Nanobody replacements against bacterial 50S ribosomal protein L29

Target, 50S ribosomal protein L29: MTMKLRKNDLLEIKKGGLTAIVAKLTQLQVERAKLAGLKMKNELKNLREPKVIRRAIAQLQTLISQVKEIK

Starting nanobody (VHH): QVQLQESGGGLVQAGSSLRLACAATGSSSSSSAMGWYRQAPGKQRGMVAIITANGNTIYADSVKGRFTISRDNAKNTVYLQMNSLKPEDTATYYCHAYSLPPGSTGFGGDSYWGQGTQVTVSS

Computed backbone of the complex, before any changes:
């Protein structure tokens, strides 16, 4: 399974509220740091993974802004 | 299974302080994020404050500068220090935890709610 966030994935995470969104964001930020380390060691096998994670992080950050603006 | 127990609510006068605690127990002690929500009668439940496992915090604008969320990982307990309380802070305060599976990069996780603790602030 990829780390790409699809529409249904965003809907499921949104059901868990801001707590779930921030929890997933934290998880992806840890994964991004791991991939950066592998890239620095020239051990990264899937060179598309960093772009996929950056996109997923951006999608979650957008969702956080949307949820907070409802207040 | 994670169980959440809130404590620390009560009736206080405006300007007073209260400290809420939420103790997490159960088979999973590694919550990815925990937080406090509140719901007043006739209103939707709204976020108050969230703290992540790595210590990042998010606050609702209405409580910034007055409320502080913190955690004690050894006790699996999250605290909400509420200073300069106002009547509009009156609500049932709920603890929320979201737990992601260990070692998983999947999209599923489990949501846990406490039963709530009443905070009433009189003028």
């Amino acid at each position: 399974m990829t780390m790409k966030l699809r529409k249904n994935d965003l809907l499921e995470i949104k059901k868990g509220g801001l707590t779930a969104i921030v929890a997933k964001l934290t998880q992806l930020q840890v994964e991004r740091a791991k991939l950066a380390g592998l890239k620095m060691k020239n051990e990264l096998k899937n060179l598309r993974e960093p772009k996929v994670i950056r996109r997923a992080i951006a999608q979650l950050q957008t969702l956080i802004s949307q949820v907070k603006e409802i207040k | 299974q994670v169980q959440l127990q809130e404590s620390g609510g009560g009736l206080v006068q405006a300007g007073s302080s209260l400290r809420l605690a939420c103790a997490a127990t159960g088979s999973s002690s590694s919550s990815s994020a925990m937080g406090w929500y509140r719901q007043a009668p006739g209103k939707q439940r709204g976020m108050v404050a969230i703290i992540t496992a790595n210590g990042n915090t998010i606050y609702a604008d209405s409580v910034k500068g007055r409320f502080t969320i913190s955690r004690d990982n050894a006790k699996n307990t999250v605290y909400l220090q509420m200073n300069s309380l106002k009547p509009e802070d009156t609500a049932t305060y709920y603890c929320h935890a979201y737990s992601l599976p260990p070692g998983s990069t999947g999209f599923g996780g489990d949501s846990y709610w406490g039963q709530g603790t009443q905070v009433t602030v009189s003028s």

The site centred on a target helix carrying L18, T19, A20, V22, A23, K24 and Q27, with M3, L5 and D9 alongside. The nanobody met it with all three CDR loops and framework residues such as Y37 and M47. Numbering is sequential along each chain, with no antibody scheme. Below, residues numbered up to 31 are the target's, and higher ones are the binder's unless marked.

All structures here were modelled, and every binding outcome is a prediction from the modelled interface, not a measurement. Each step made a pair of replacements in the working design, meaning the best so far, and was compared with it.

1. With the starting design as the baseline, L to Y at position 100 and F to Y at position 107 left predicted affinity about level. In CDR3, Y100 traded contact with target Q27 for K24 and a hydrogen bond to the A20 backbone. Y107 left M3, L5 and K24, staying on D9 and reaching E12. Gains and losses may have cancelled, and neither was kept.

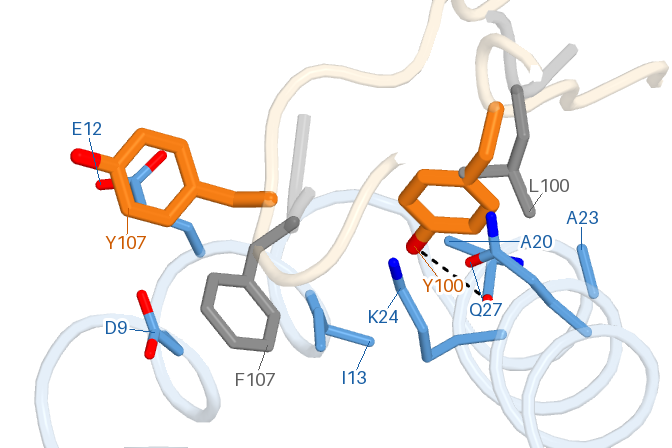
L to Y at 100 and F to Y at 107 near target D9, E12, A20 and K24, with old side chains gray, new ones orange and target residues blue. Only one of the repeated predictions is pictured each time, with dashes for its possible hydrogen bonds; the text counts only contacts that most of the models share.

2. The variant with T to W at position 52 and I to L at position 58 was predicted to bind more weakly. In CDR2, T52 had grazed target V22 and T26, while I58 rested on V22. The variant had no reliable pose, so crowding by tryptophan is only a guess. It was dropped.

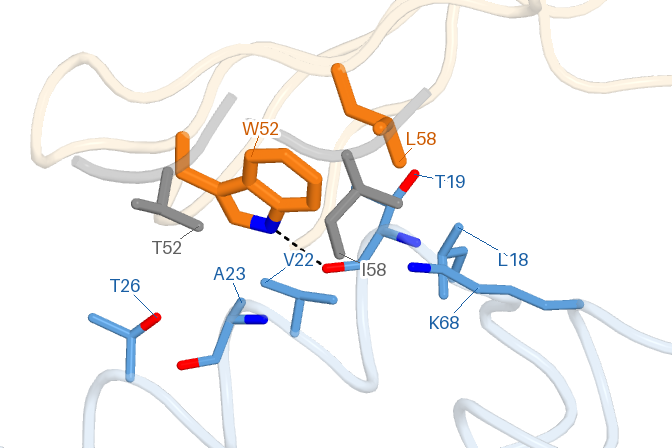
T to W at 52 and I to L at 58 near target V22 and T26.

3. Modelling T to V at position 52 and G to R at position 108 suggested better binding. Valine swaps threonine's hydroxyl for a methyl, and it settled against target V22 and T26. Position 108 made no stable contact before or after, so nonpolar packing at 52 is the likelier, though unproven, explanation. Both entered the working design.

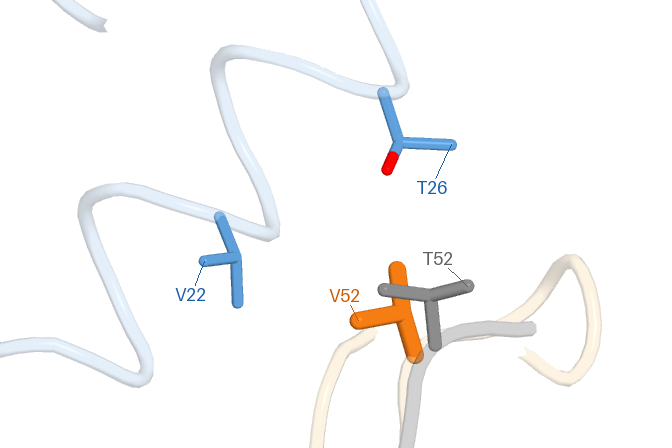
T to V at 52 beside target V22 and T26.

4. The form with I to G at position 50 and F to Y at position 107 performed far worse than the working design in the prediction, and could not be placed reliably. I50 in CDR2 had covered target L18 and T19. Since Y107 was tolerated in step 1, losing the isoleucine side chain is the stronger suspect. Neither stayed.

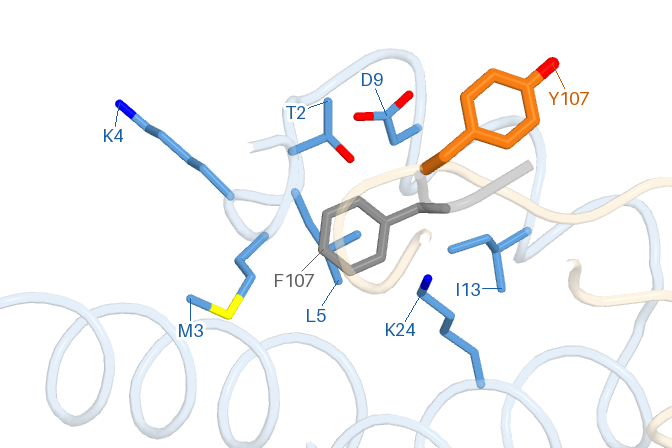
F to Y at 107 near target M3, L5, D9 and K24.

5. Against the working design, Y to M at position 98 and L to K at position 100 sharply lowered predicted affinity. These CDR3 residues had covered target T19, A20, A23, K24 and Q27. Lysine near K24 might be repelled, but no trustworthy pose emerged to check this. The pair was discarded.

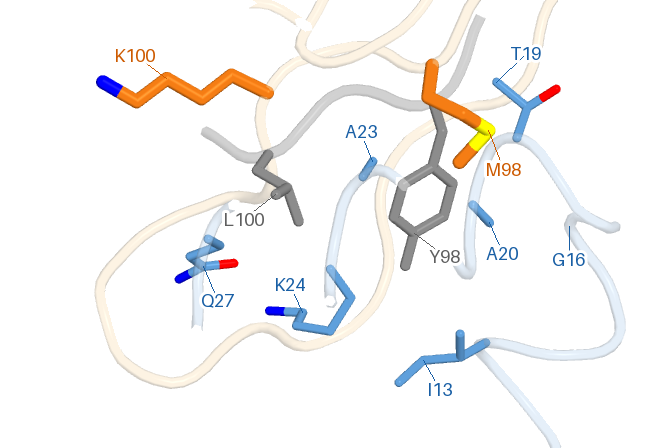
Y to M at 98 and L to K at 100 near target A20, A23 and K24.

6. All told, the variant with T to G at position 105 and D to N at position 110 was expected to bind about the same. Glycine loosened a contact with target M1, and position 110 stayed off the interface. Nearby G103 and S104 gained contacts, while Y37 lost its hydrogen bond to the L18 backbone. The working design stood.

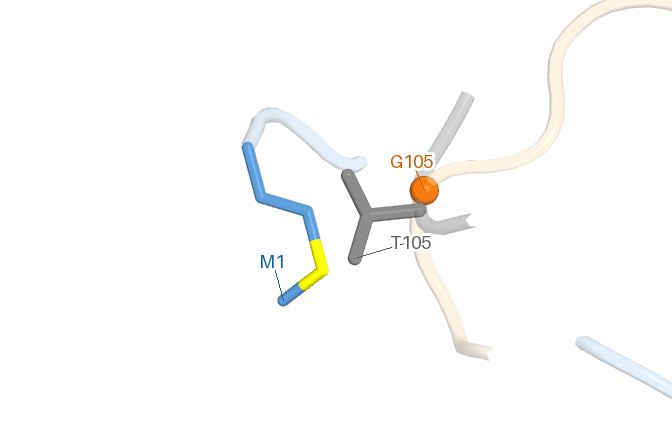
T to G at 105 beside target M1.

7. Modelling S to P at position 104 and T to D at position 105 suggested essentially unchanged binding. Serine had only brushed target Q27, whereas proline lay against M3 and E31 and its backbone hydrogen-bonded to K24. D105 hardly reached M1, however, and Y98 lost its packing on T19 and A23, perhaps offsetting the gain. Neither was kept.

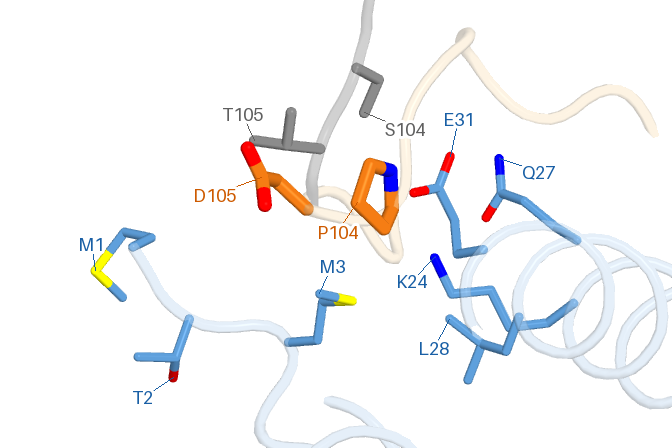
S to P at 104 and T to D at 105 near target M1, M3, K24 and E31.

8. The form with H to T at position 96 and Y to I at position 98 was computed to be on a par with the working design. T96 still touched target T19 but lost histidine's hydrogen bond to it. I98 covered T19, A20 and A23 as tyrosine had, so an aromatic ring seemed dispensable here. The working design was unchanged.

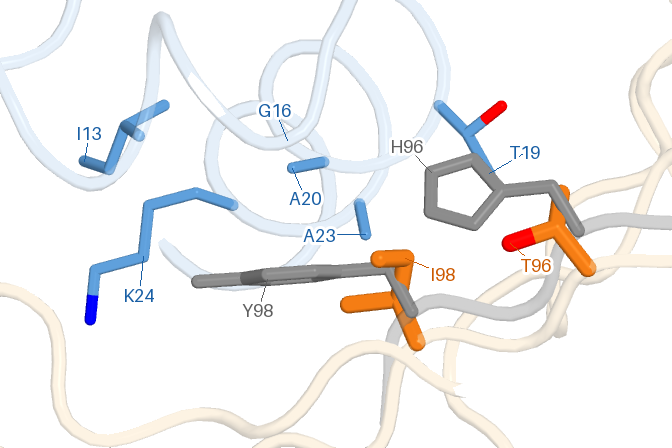
H to T at 96 and Y to I at 98 near target T19, A20 and A23.

9. Relative to the working design, I to S at position 50 and Y to R at position 98 greatly lowered predicted affinity, leaving no dependable pose. Both put polar groups where large side chains had covered target L18, T19, A20 and A23, a surface that probably compensates poorly for stripping their water. Both were dropped.

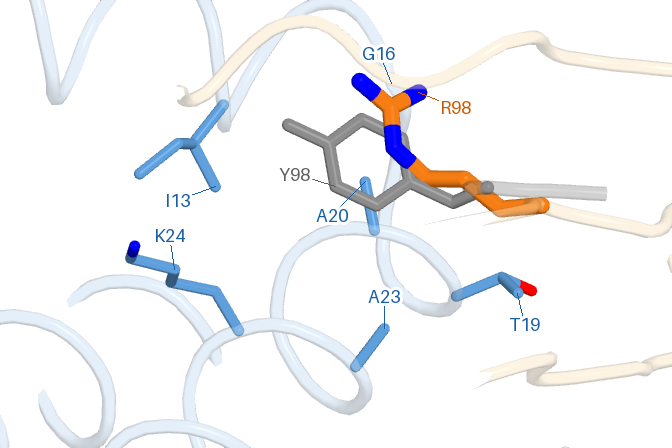
Y to R at 98 near target T19, A20 and A23.

10. The variant with A to Y at position 33 and Y to V at position 98 was predicted to bind much more weakly. A33 in CDR1 had sat against target T19 and A23, which Y98 also touched. Tyrosine may have been too big at 33, or valine too short at 98, but the pose was too uncertain to tell. Neither stayed.

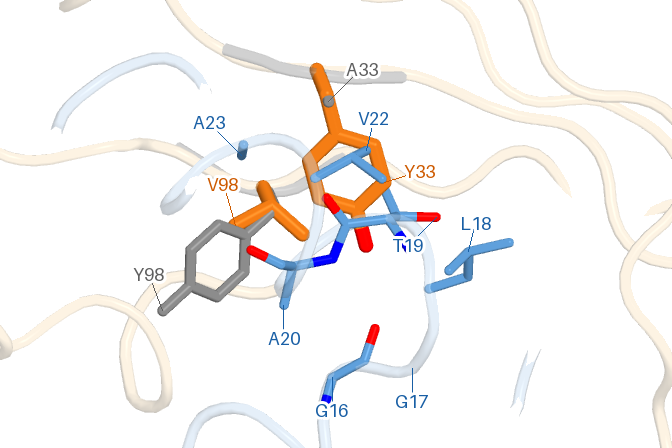
A to Y at 33 and Y to V at 98, laid onto the earlier pose, near target T19 and A23.

11. Modelling A to M at position 33 and Y to N at position 98 suggested far poorer binding, again without a credible pose. As in step 10, the pair lengthened 33 and shrank 98 over target T19 and A23, so the two effects could not be separated. It was set aside.

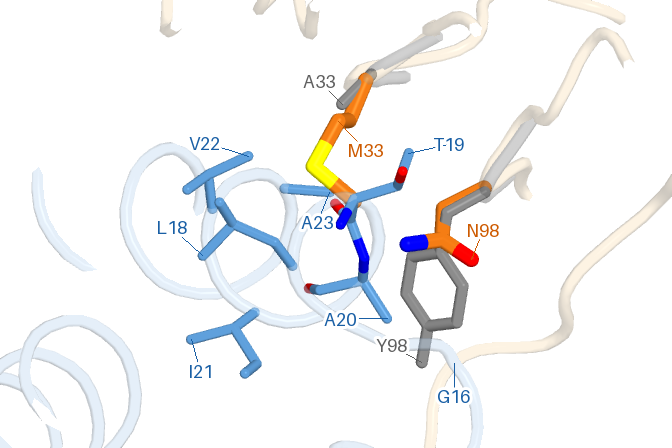
A to M at 33 and Y to N at 98, laid onto the earlier pose, near target T19, A20 and A23.

12. The form with V to L at position 52 and I to V at position 58 was predicted to perform worse than the working design. Both original residues had touched target V22. No reliable pose was found, and since every residue involved is hydrophobic, shape seems a likelier problem than polarity. Neither was kept.

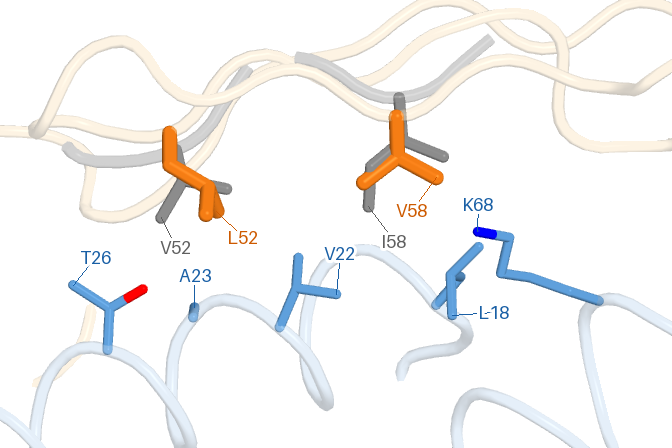
V to L at 52 and I to V at 58 near target V22 and T26.

13. With the working design as the baseline, I to R at position 50 and F to L at position 107 cut predicted affinity steeply, and the pose became unreliable. Arginine brought a long, charged chain to where I50 had covered target L18 and T19, a plausible mismatch. Losing the F107 ring near M3 and L5 could not be judged separately. Both were discarded.

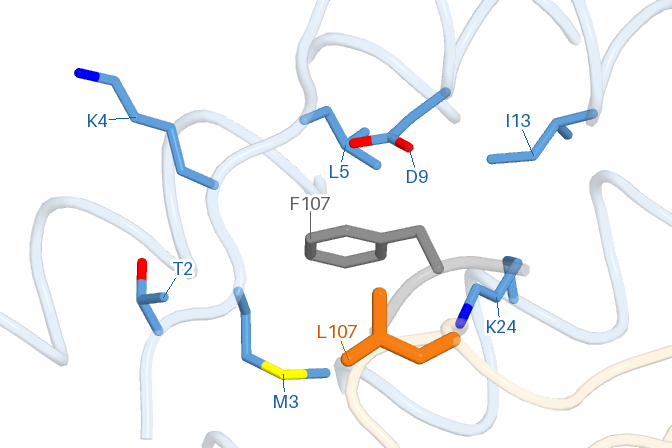
F to L at 107, laid onto the earlier pose, near target M3, L5 and K24.

14. Overall, the variant with H to N at position 96 and F to V at position 107 was predicted to bind more strongly. N96 kept the hydrogen bond to target T19 and added another to the G16 backbone. V107 gave up phenylalanine's broad packing but formed a backbone hydrogen bond to K24, and R108 reached E12. These polar contacts may have outweighed the lost packing. Both were carried forward.

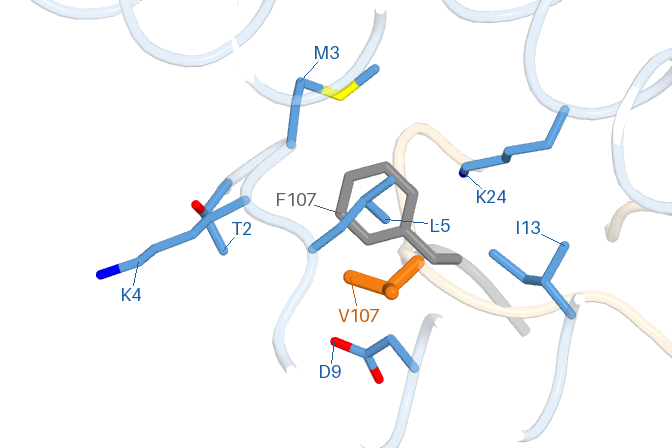
F to V at 107 near target M3, D9 and K24.

15. Modelling G to E at position 35 and T to S at position 105 suggested much poorer binding, with no convincing pose. G35 in CDR1 had just skimmed target T19, and T105 had touched M3. Position 105 tolerated other changes in steps 6 and 7, so forcing a glutamate in beside T19 is the likelier cause. Neither stayed.

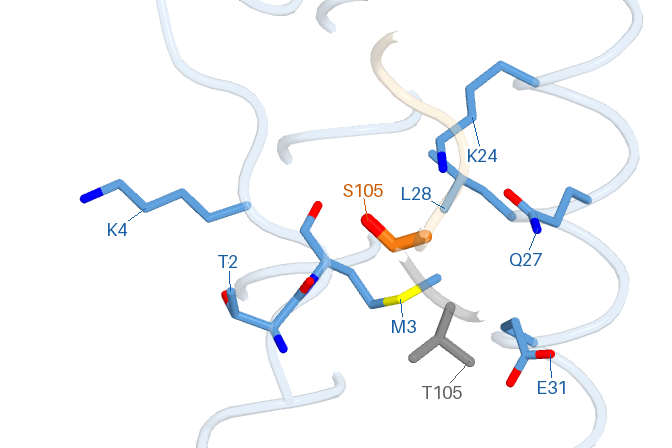
T to S at 105, laid onto the earlier pose, near target M3 and K24.

16. The form with N to H at position 96 and Y to N at position 98 fared far worse than the working design in the prediction. H96 lost the hydrogen bond to target G16, though N98 still touched T19, A20 and A23. The V107 hydrogen bond to K24 and a salt bridge from R108 to D9 also disappeared, suggesting that CDR3 sat less well. The pair was dropped.

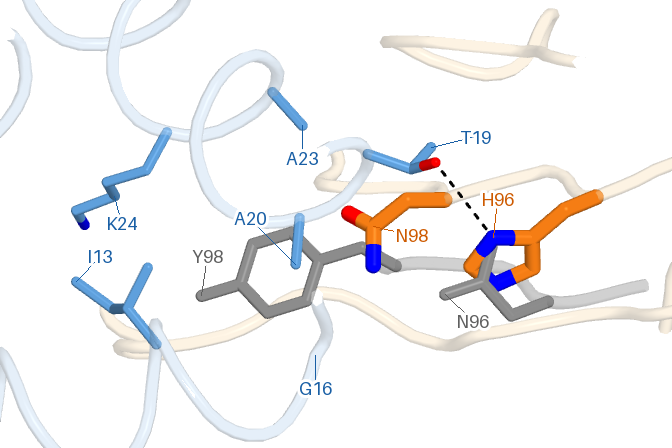
N to H at 96 and Y to N at 98 near target G16, T19 and A23.

17. Against the working design, A to N at position 33 and M to N at position 34 raised predicted affinity. The local contacts do not explain why: 33 still lay on target A23, and 34 still only grazed T19. Farther off, T105 gained contacts with K24 and Q27, and framework Q44 reached target I70, so the effect may have been indirect. Both were kept.

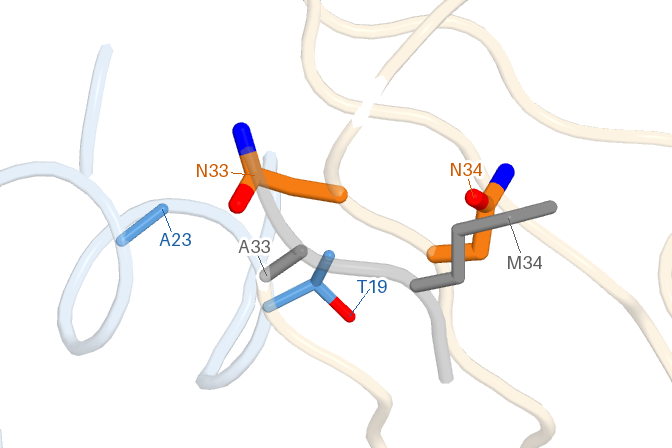
A to N at 33 and M to N at 34 near target T19 and A23.

18. All told, the variant with A to Y at position 53 and G to L at position 103 was expected to bind more strongly. Neither position had made a stable contact before. Y53 in CDR2 lay on target T26 and hydrogen-bonded to the Q27 backbone. L103 in CDR3 nestled among M3, Q27, L28 and E31, with a backbone hydrogen bond to T2. T105 lost contacts, but the newly covered surface apparently outweighed that. Both were carried forward.

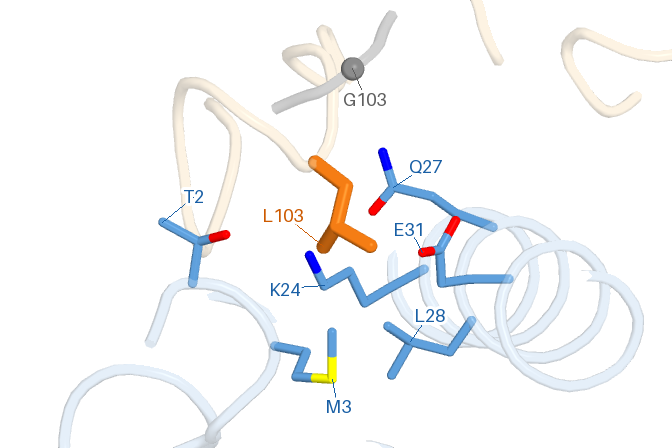
G to L at 103, with the old binder laid onto the new pose, near target M3, Q27, L28 and E31.

19. Modelling Y to S at position 53 and Y to R at position 98 suggested far poorer binding, and no reliable pose remained. Serine removed the ring that had rested on target T26, while arginine put a charge where Y98 had met the small, nonpolar A20 and A23. Either could have been responsible, and neither was kept.

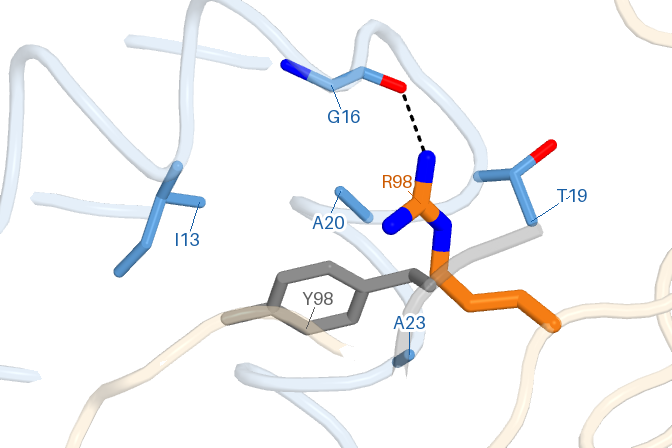
Y to R at 98 near target T19, A20 and A23.

The best design was the one from step 18, carrying the replacements from steps 3, 14, 17 and 18. It had a confidently modelled interface and was predicted to bind far better than the start.

Final nanobody: QVQLQESGGGLVQAGSSLRLACAATGSSSSSSNNGWYRQAPGKQRGMVAIIVYNGNTIYADSVKGRFTISRDNAKNTVYLQMNSLKPEDTATYYCNAYSLPPLSTGVRGDSYWGQGTQVTVSS

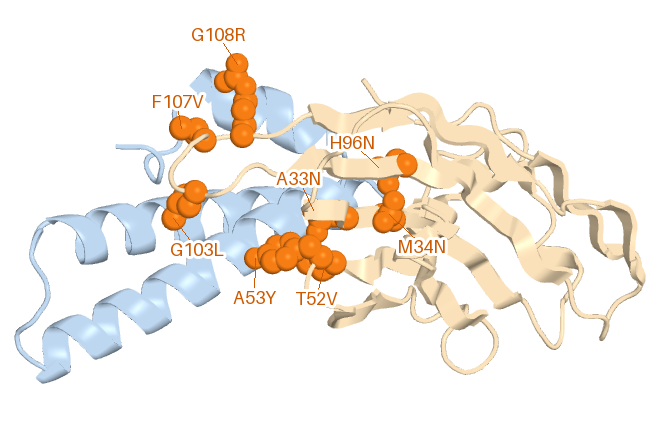
The final complex, with the target pale blue, the binder pale orange and side chains that differ from the start as orange spheres.

As for what this target wants, the predictions favored nonpolar cover along the helix: M47 and I50 on target L18, I58 on V22, a compact V52 by T26, and Y98 and L100 over A20 to Q27. Isoleucine also served at 98. Around target G16 and T19, they favored hydrogen-bonding side chains, Y37 and N96. At the edges, they favored an aromatic at 53, a hydrophobe at 103 near target M3 and L28, valine at 107, and arginine at 108 facing the acidic D9 and E12.

The predictions argued against glycine, serine or arginine at 50, arginine or asparagine at 98, and glutamate at 35. They also disfavored side chains larger than valine at 52 or asparagine at 33. Since every replacement came with a partner, these preferences are inferences from pairs.